# Editing a minibinder against L-serine dehydratase

The target was L-serine dehydratase from Bacillota.

Target sequence: MKYKSMFDIIGPIMVGPSSSHTAGAARIGVEARILFGEQPDEVDISFYGSFAKTYKGHGTDVAIVGGLMGFPTDDSRIPKALKLAKAIGMNVNFQKCEEESEHPNTARLRLIKGSRQMELVGISIGGGMMEITEIDGKRVS

Starting binder: DKIKKEWEKVIEKIEKQFPGNKEIQELVKEMKKALKKGKYKELLKLLFDVILVIVDEGDDDDDIAVKLYKARDELWAASL

Predicted complex (target, then binder):
Amino acid sequence: MKYKSMFDIIGPIMVGPSSSHTAGAARIGVEARILFGEQPDEVDISFYGSFAKTYKGHGTDVAIVGGLMGFPTDDSRIPKALKLAKAIGMNVNFQKCEEESEHPNTARLRLIKGSRQMELVGISIGGGMMEITEIDGKRVS
Amino acid sequence: DKIKKEWEKVIEKIEKQFPGNKEIQELVKEMKKALKKGKYKELLKLLFDVILVIVDEGDDDDDIAVKLYKARDELWAASL
Repeated sequence: MKYKSMFDIIGPIMVGPSSSHTAGAARIGVEARILFGEQPDEVDISFYGSFAKTYKGHGTDVAIVGGLMGFPTDDSRIPKALKLAKAIGMNVNFQKCEEESEHPNTARLRLIKGSRQMELVGISIGGGMMEITEIDGKRVS
Repeated sequence: DKIKKEWEKVIEKIEKQFPGNKEIQELVKEMKKALKKGKYKELLKLLFDVILVIVDEGDDDDDIAVKLYKARDELWAASL
């Protein structure tokens, strides 16, 4: 499977190398939106590892939603992503998962529109970088 | 140019819908400049700024924000 990154459109990473939680999370959201191909009506987001322990304190939840809605990763308005999601009718659910994950910054997203759904796993690998590791239960490169 | 024409329609709609909103009118002015220069990435950002102004004001215009968001999404998809 091939996919195209939106990072050429979004511009520079909004923070330095220490911001892997927010910038990487936003990029996971962007790639999820691109792979799904349309705006979902419902998104279930499960956090693992370090994300599960810290997502509220670092704004990871808001960053992923911002990415799903096409916010640039350095956009100072990302904190408004949940309000915009509500306004456009996208229902977002967050879960903290105690299971061990292969990577410390792991999020599982289930995107739903009507009867259609897609599940993916994304990791934030530092420096604002991300990788999608699974789509619909299948490992991807 | 089909993409340029679609952007012109969106910008005109915003301009007419919010004639007394200074912040939105300044964004419209920036969108017109960006369109003239063919800066479509900047246009996507500016349209998003318009949508957020409407949503932040929390008023009766939420239906318009939804329509503009859908238009932004279609224009973004066309740019991929």

Every structure and binding effect described here was predicted by computation, not measured.

## Lysine 45 to serine, aspartate 73 to tryptophan

The binder's Lys45, on helix 3, had no stable contact, while Asp73, on helix 4, formed a salt bridge with target Arg33. The variant's predicted affinity exceeded that of the starting design, and it became the template.

Ser45 hydrogen-bonded to target Arg77 through both backbone and side chain. Trp73 lay against target Arg33, Met69 and Gly70, while binder Trp76 left Arg33. A broad ring may suit this patch better than a charge, though either edit could have supplied the gain.

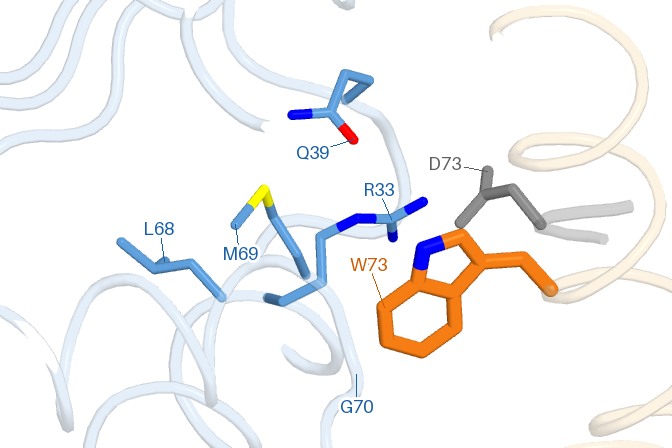
Aspartate 73 to tryptophan near target Arg33, Met69 and Gly70, with the old side chain gray, the new one orange and target residues blue. Only one of the repeated predictions is pictured each time, with dashes for its possible hydrogen bonds; the description keeps to bonds found in a majority of the models.

## Isoleucine 3 to arginine, aspartate 49 to serine, tyrosine 69 to histidine

Binder Ile3, on helix 1, had no regular partner, and Asp49, on helix 3, paired with target Arg77. Tyr69, on helix 4, hydrogen-bonded to target Gln39 and packed against Met69, Leu84 and Ile88. Introduced into the template, the edits produced a predicted loss in binding.

No reliable pose emerged. Histidine probably fell short of the tyrosine's reach, and serine gave up a charge pair.

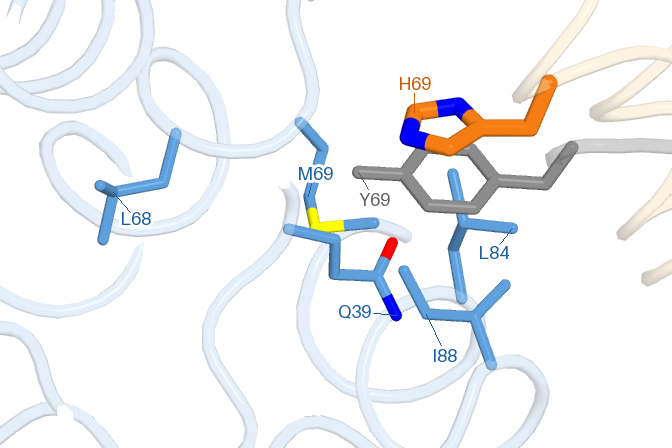
Tyrosine 69 to histidine near target Gln39, Met69, Leu84 and Ile88.

## Phenylalanine 48 to tryptophan, leucine 52 to phenylalanine, tyrosine 69 to threonine

On binder helix 3, Phe48 rested on target Gly70, Phe71 and Leu84, and Leu52 on Arg77, Lys80 and Leu84. Tyr69 spanned target Gln39 and its hydrophobic neighbors. Next to the template, this variant was predicted to bind far worse.

Its placement was uncertain. Two larger side chains may have crowded helix 3 while threonine left a gap under helix 4.

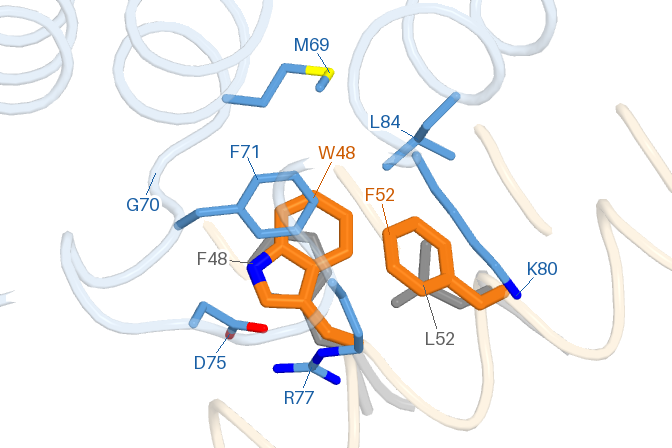
Phenylalanine 48 to tryptophan and leucine 52 to phenylalanine near target Phe71, Arg77 and Leu84.

## Aspartate 49 to asparagine, isoleucine 51 to alanine

Binder Asp49 held the salt bridge to target Arg77, and Ile51, also on helix 3, only grazed target Leu84. The edits rendered the modelled binder much less sticky.

The complex had no dependable arrangement. Asparagine removed the charge, and alanine may have loosened the binder's own core.

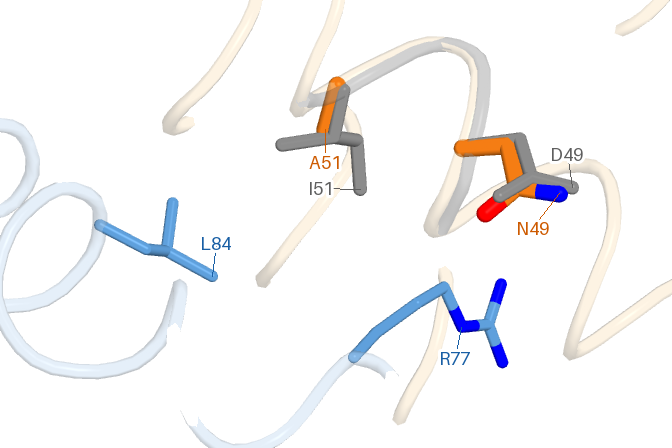
Aspartate 49 to asparagine and isoleucine 51 to alanine, overlaid on the template's pose near target Arg77 and Leu84.

## Serine 45 to arginine, leucine 52 to phenylalanine

Binder Ser45 hydrogen-bonded to target Arg77, and Leu52 touched Arg77, Lys80 and Leu84. All told, the variant was predicted to bind more weakly.

Arg45 found no lasting partner, like the original lysine, suggesting that a long cation was a poor neighbor for target Arg77. Phe52 fitted against target Phe71, Arg77 and Lys80 but lost Leu84.

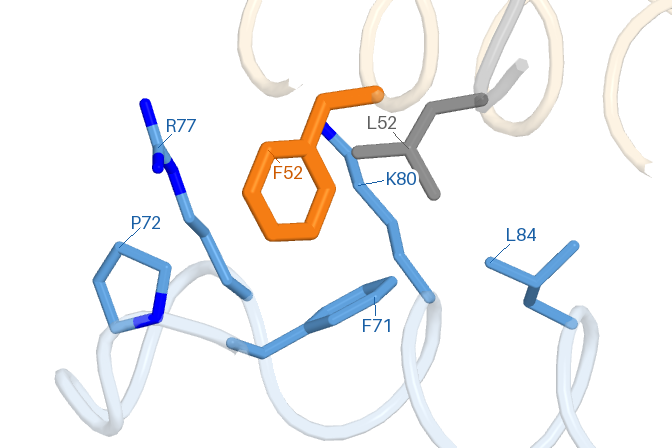
Leucine 52 to phenylalanine near target Phe71, Arg77, Lys80 and Leu84.

## Aspartate 49 to asparagine, valine 66 to asparagine

Binder Asp49 paired with target Arg77, and Val66, on helix 4, leaned on target Ile88. The variant's computed affinity trailed far behind the template's.

No trustworthy pose was found. Besides the lost charge, a polar amide facing isoleucine was probably costly.

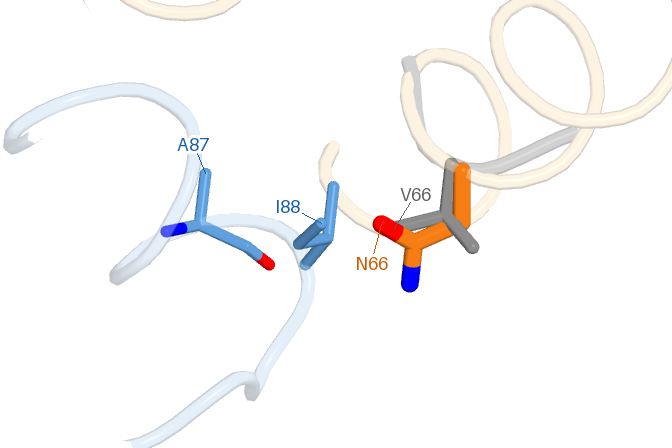
Valine 66 to asparagine, overlaid on the template's pose near target Ala87 and Ile88.

## Phenylalanine 48 to alanine, leucine 52 to isoleucine, tyrosine 69 to lysine

The binder's Phe48, Leu52 and Tyr69 all converged on target Leu84. Together, the edits produced a large loss in predicted binding.

The binding mode was unresolved. Alanine removed hydrophobic surface, isoleucine moved a branch toward the backbone, and lysine brought charge to a greasy patch; any of these might have hurt.

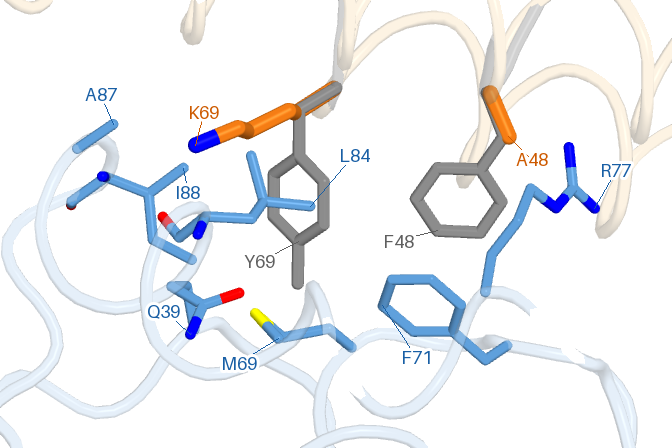
Tyrosine 69 to lysine and phenylalanine 48 to alanine, overlaid on the template's pose near target Gln39, Phe71 and Leu84.

## Phenylalanine 48 to histidine, tyrosine 69 to phenylalanine

Binder Phe48 sat against target Phe71 and Leu84, and Tyr69 hydrogen-bonded to target Gln39. Next to the template, the variant bound far worse in the prediction.

It had no convincing pose, although both positions kept rings. The lost hydroxyl at 69 or the added polarity at 48 could have been responsible.

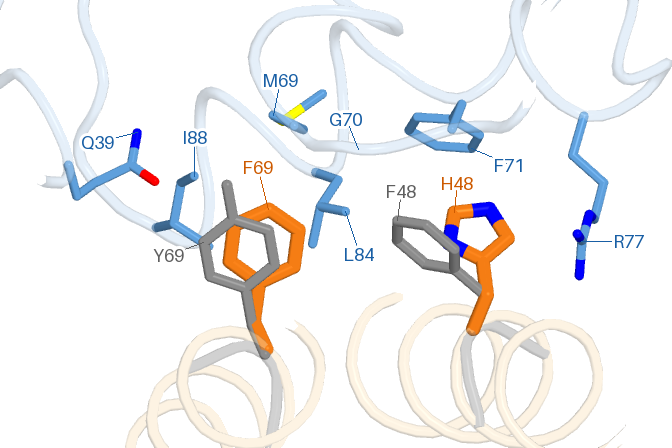
Tyrosine 69 to phenylalanine and phenylalanine 48 to histidine, overlaid on the template's pose near target Gln39, Phe71 and Leu84.

## Serine 45 to alanine, isoleucine 51 to histidine

Binder Ser45 engaged target Arg77, whereas Ile51 just brushed target Leu84. These edits were expected to make the binder much less sticky.

Its position on the target was unclear. Alanine lacked the hydroxyl, and histidine may have disturbed packing within the binder.

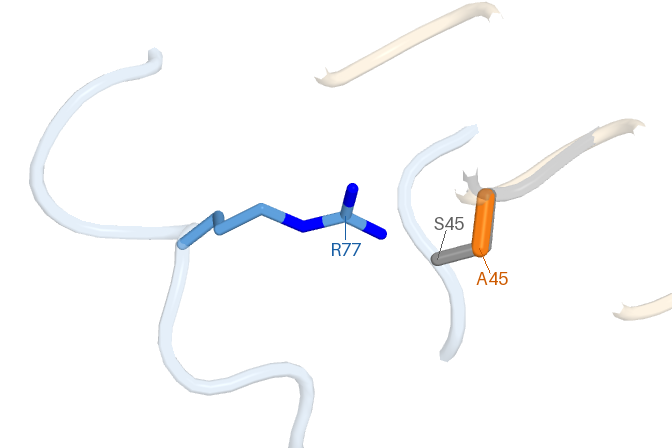
Serine 45 to alanine, overlaid on the template's pose near target Arg77.

## Phenylalanine 48 to leucine, aspartate 62 to glutamate

Binder Phe48 covered target Gly70, Phe71 and Leu84, while Asp62, on helix 4, skimmed target Ala87. All told, the variant was predicted to bind much more strongly, and it became the template.

Leu48 packed against target Phe71 and Arg77, and Glu62 remained marginal. Leucine perhaps fitted more easily than a ring while staying hydrophobic, but it was not tested alone.

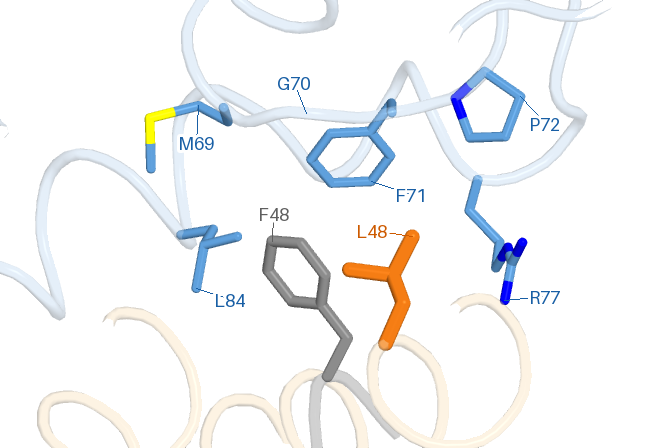
Phenylalanine 48 to leucine near target Gly70, Phe71, Arg77 and Leu84.

## Arginine 72 to tyrosine, leucine 80 to glutamine

Binder Arg72, on helix 4, hydrogen-bonded to the backbone of target Gly70, and the terminal Leu80 touched target Ile10. The variant's predicted affinity trailed the template's.

Tyr72 kept the hydrogen bond and added packing on Gly70, and binder Tyr69 reached the backbone of target Met69. Gln80 lost Ile10, which may have outweighed those additions.

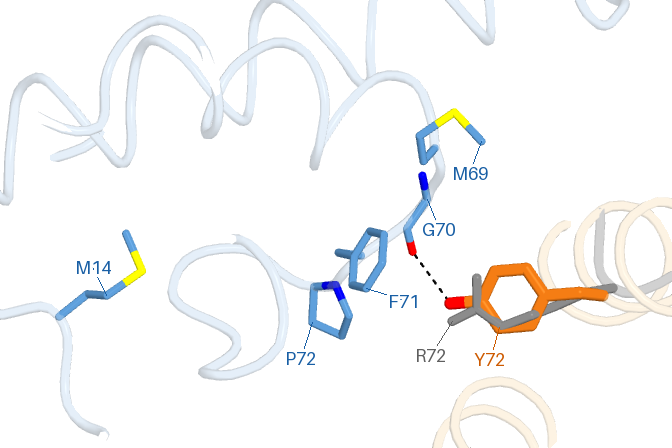
Arginine 72 to tyrosine near target Met69, Gly70 and Phe71.

## Leucine 48 to tyrosine, aspartate 49 to glutamate, arginine 72 to glutamate

Binder Leu48 and Asp49 both met target Arg77, and Arg72 bonded to target Gly70. In the template, these edits produced a steep loss in computed binding.

No pose was credible. Tyrosine restored bulk at 48, Glu49 lengthened the acid, and Glu72 could not donate a hydrogen bond to a backbone carbonyl, all plausible costs.

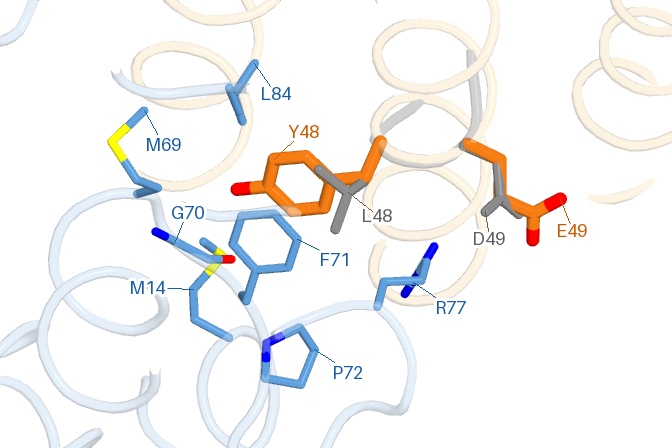
Leucine 48 to tyrosine and aspartate 49 to glutamate, overlaid on the template's pose near target Phe71 and Arg77.

## Lysine 41 to tyrosine, leucine 48 to aspartate

Binder Lys41, on helix 3, lightly touched target Pro12 and Ile13, and Leu48 packed against target Phe71 and Arg77. Next to the template, the variant was predicted to bind far worse.

Tyr41 reached target Ile10, and Asp48 kept only Phe71. Contacts shifted along helix 3, with binder Leu52 losing target Leu84. Placing a carboxylate against phenylalanine was the likeliest penalty.

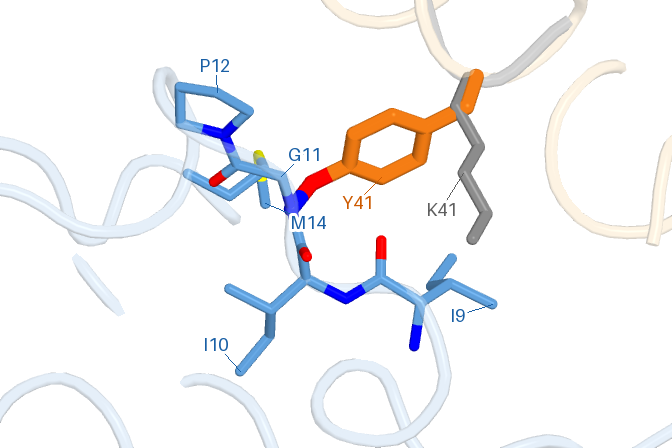
Lysine 41 to tyrosine near target Ile10 and Pro12, with the old binder overlaid on the new pose.

## Aspartate 49 to serine, tryptophan 73 to aspartate, serine 79 to threonine

Binder Asp49 paired with target Arg77, Trp73 covered target Arg33, Met69 and Gly70, and Ser79, on helix 4, had no steady partner. The edits left the modelled binder less sticky.

Ser49 still hydrogen-bonded to Arg77, and Thr79 stayed free. Asp73 recovered its salt bridge to Arg33, and binder Trp76 returned there too. These contacts apparently could not replace the ring at 73 and the charge at 49.

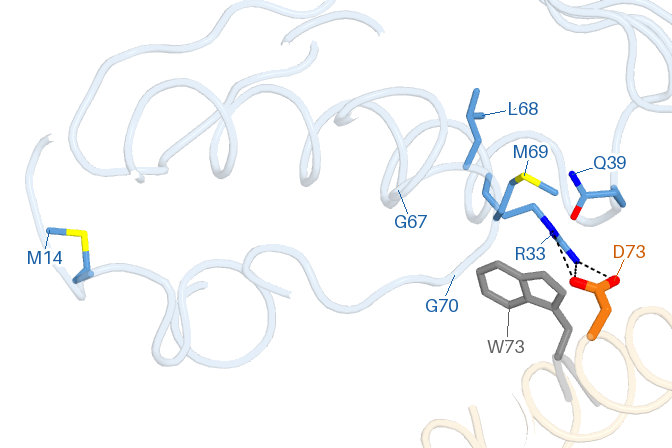
Tryptophan 73 to aspartate near target Arg33, Met69 and Gly70.

## Lysine 41 to leucine, glutamate 62 to lysine

Binder Lys41 grazed target Pro12 and Ile13, and Glu62 grazed target Ala87. All told, predicted binding was about the same, and the template was kept.

Leu41 settled on Ile13, while Lys62 remained peripheral. Even a charge reversal was tolerated, suggesting that these rim positions contributed little.

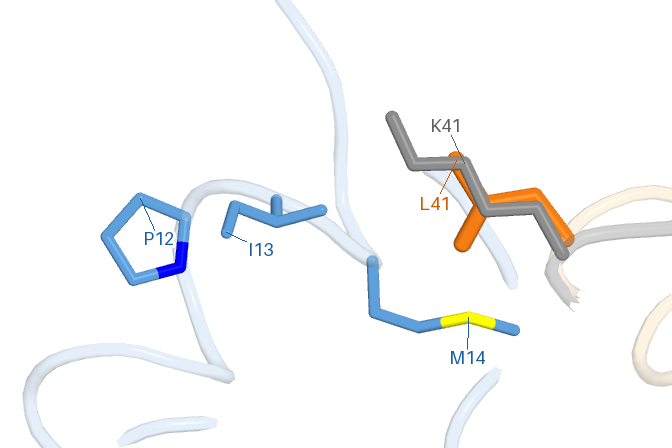
Lysine 41 to leucine near target Pro12 and Ile13.

## Leucine 48 to asparagine, tryptophan 76 to valine

Binder Leu48 contacted target Phe71 and Arg77, and Trp76, on helix 4, lay across target Ile10, Met14 and Ile34. The variant's computed affinity fell far below the template's.

It could not be placed with confidence, probably because both edits stripped away hydrophobic surface.

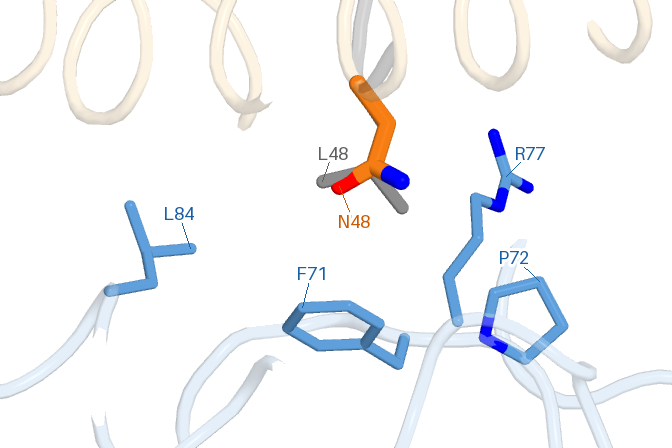
Leucine 48 to asparagine, overlaid on the template's pose near target Phe71 and Arg77.

## Leucine 52 to lysine, leucine 80 to valine

Binder Leu52 nestled among target Phe71, Arg77, Lys80 and Leu84, and Leu80 touched target Ile10. The pair of edits produced a large predicted loss in binding.

No pose was well defined. Lysine would have put a positive charge beside two others on the target, a likelier problem than the shorter terminal side chain.

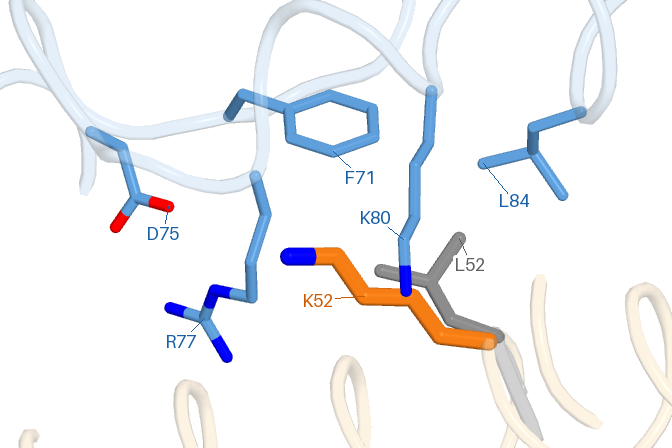
Leucine 52 to lysine, overlaid on the template's pose near target Arg77, Lys80 and Leu84.

## Leucine 52 to methionine, glutamate 62 to aspartate, arginine 72 to phenylalanine

Binder Leu52 packed between target Phe71, Arg77, Lys80 and Leu84, Glu62 skimmed Ala87, and Arg72 bonded to Gly70. Next to the template, this variant was expected to bind far worse.

Met52 and binder Leu48 both lost target Arg77, and Asp62 had no steady contact. Phe72 rested on Gly70 without a hydrogen bond. The lost bond and looser packing around Arg77 may both have mattered.

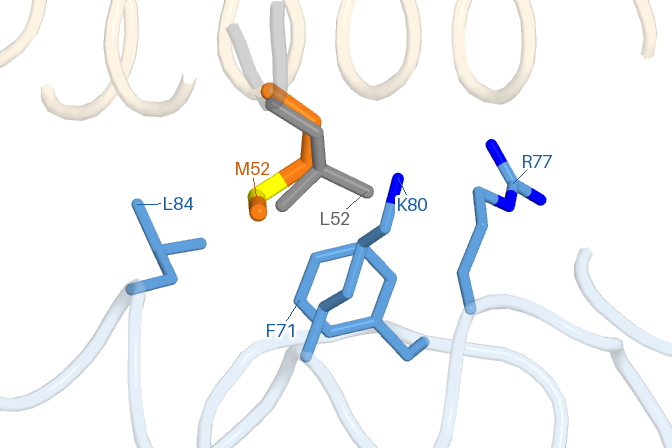
Leucine 52 to methionine near target Phe71, Arg77, Lys80 and Leu84.

## Proline 19 to glycine, aspartate 61 to histidine, alanine 77 to methionine

Binder Pro19 and Asp61 lay in loops and Ala77 on helix 4, none in steady contact with the target. The edits rendered the binder stickier in the prediction, and the variant became the template.

Met77 reached target Ile34, while binder Trp76 exchanged Ile34 for Gly70. The longer side chain plausibly extended the hydrophobic contact. Gly19 and His61 stayed off the target, though indirect effects could not be excluded.

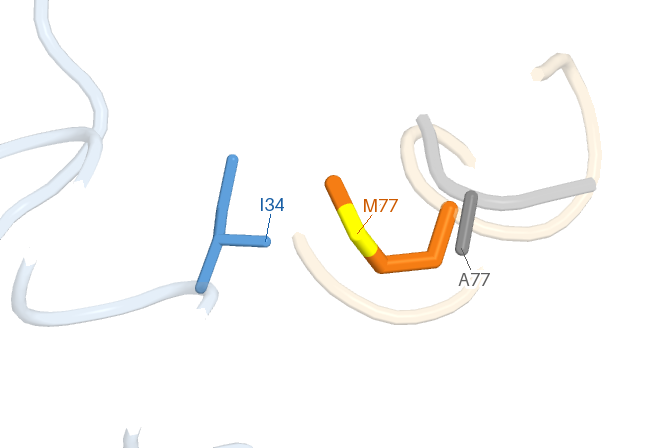
Alanine 77 to methionine near target Ile34.

## The resulting design and the target's preferences

That variant was the best overall, with a confident modelled interface and far stronger predicted binding than the start. It carried the new Gly19, Ser45, Leu48, His61, Glu62, Trp73 and Met77.

Final binder: DKIKKEWEKVIEKIEKQFGGNKEIQELVKEMKKALKKGKYKELLSLLLDVILVIVDEGDDHEDIAVKLYKARWELWMASL

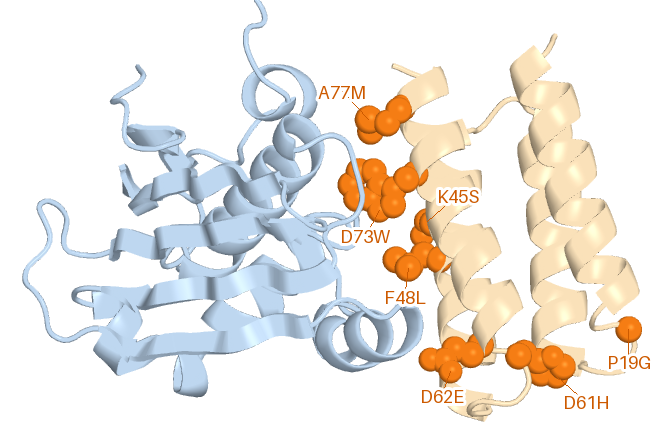
The final complex, with the target pale blue, the binder pale orange and side chains differing from the start as orange spheres.

Because edits always came in groups, preferences at single positions remained inferences. On binder helix 3, the predictions favored leucines at 48 and 52 against target Phe71 and its neighbors, with Ser45 and Asp49 holding target Arg77. Binder Val55 packed against target Lys83 and Ala87, and Asp56 paired with Lys80 and Lys83.

On helix 4, they favored Val66 against target Ile88, Tyr69 bridging Gln39 and the hydrophobic patch, and Arg72 bonding to Gly70. Large nonpolar side chains at binder 73, 76 and 77 covered target Arg33, Met69, Gly70 and Ile34.

They disfavored rings, polar groups or alanine at binder 48, positive charge at 45 or 52, and any tested replacement of Asp49, Ile51, Leu52 or Tyr69.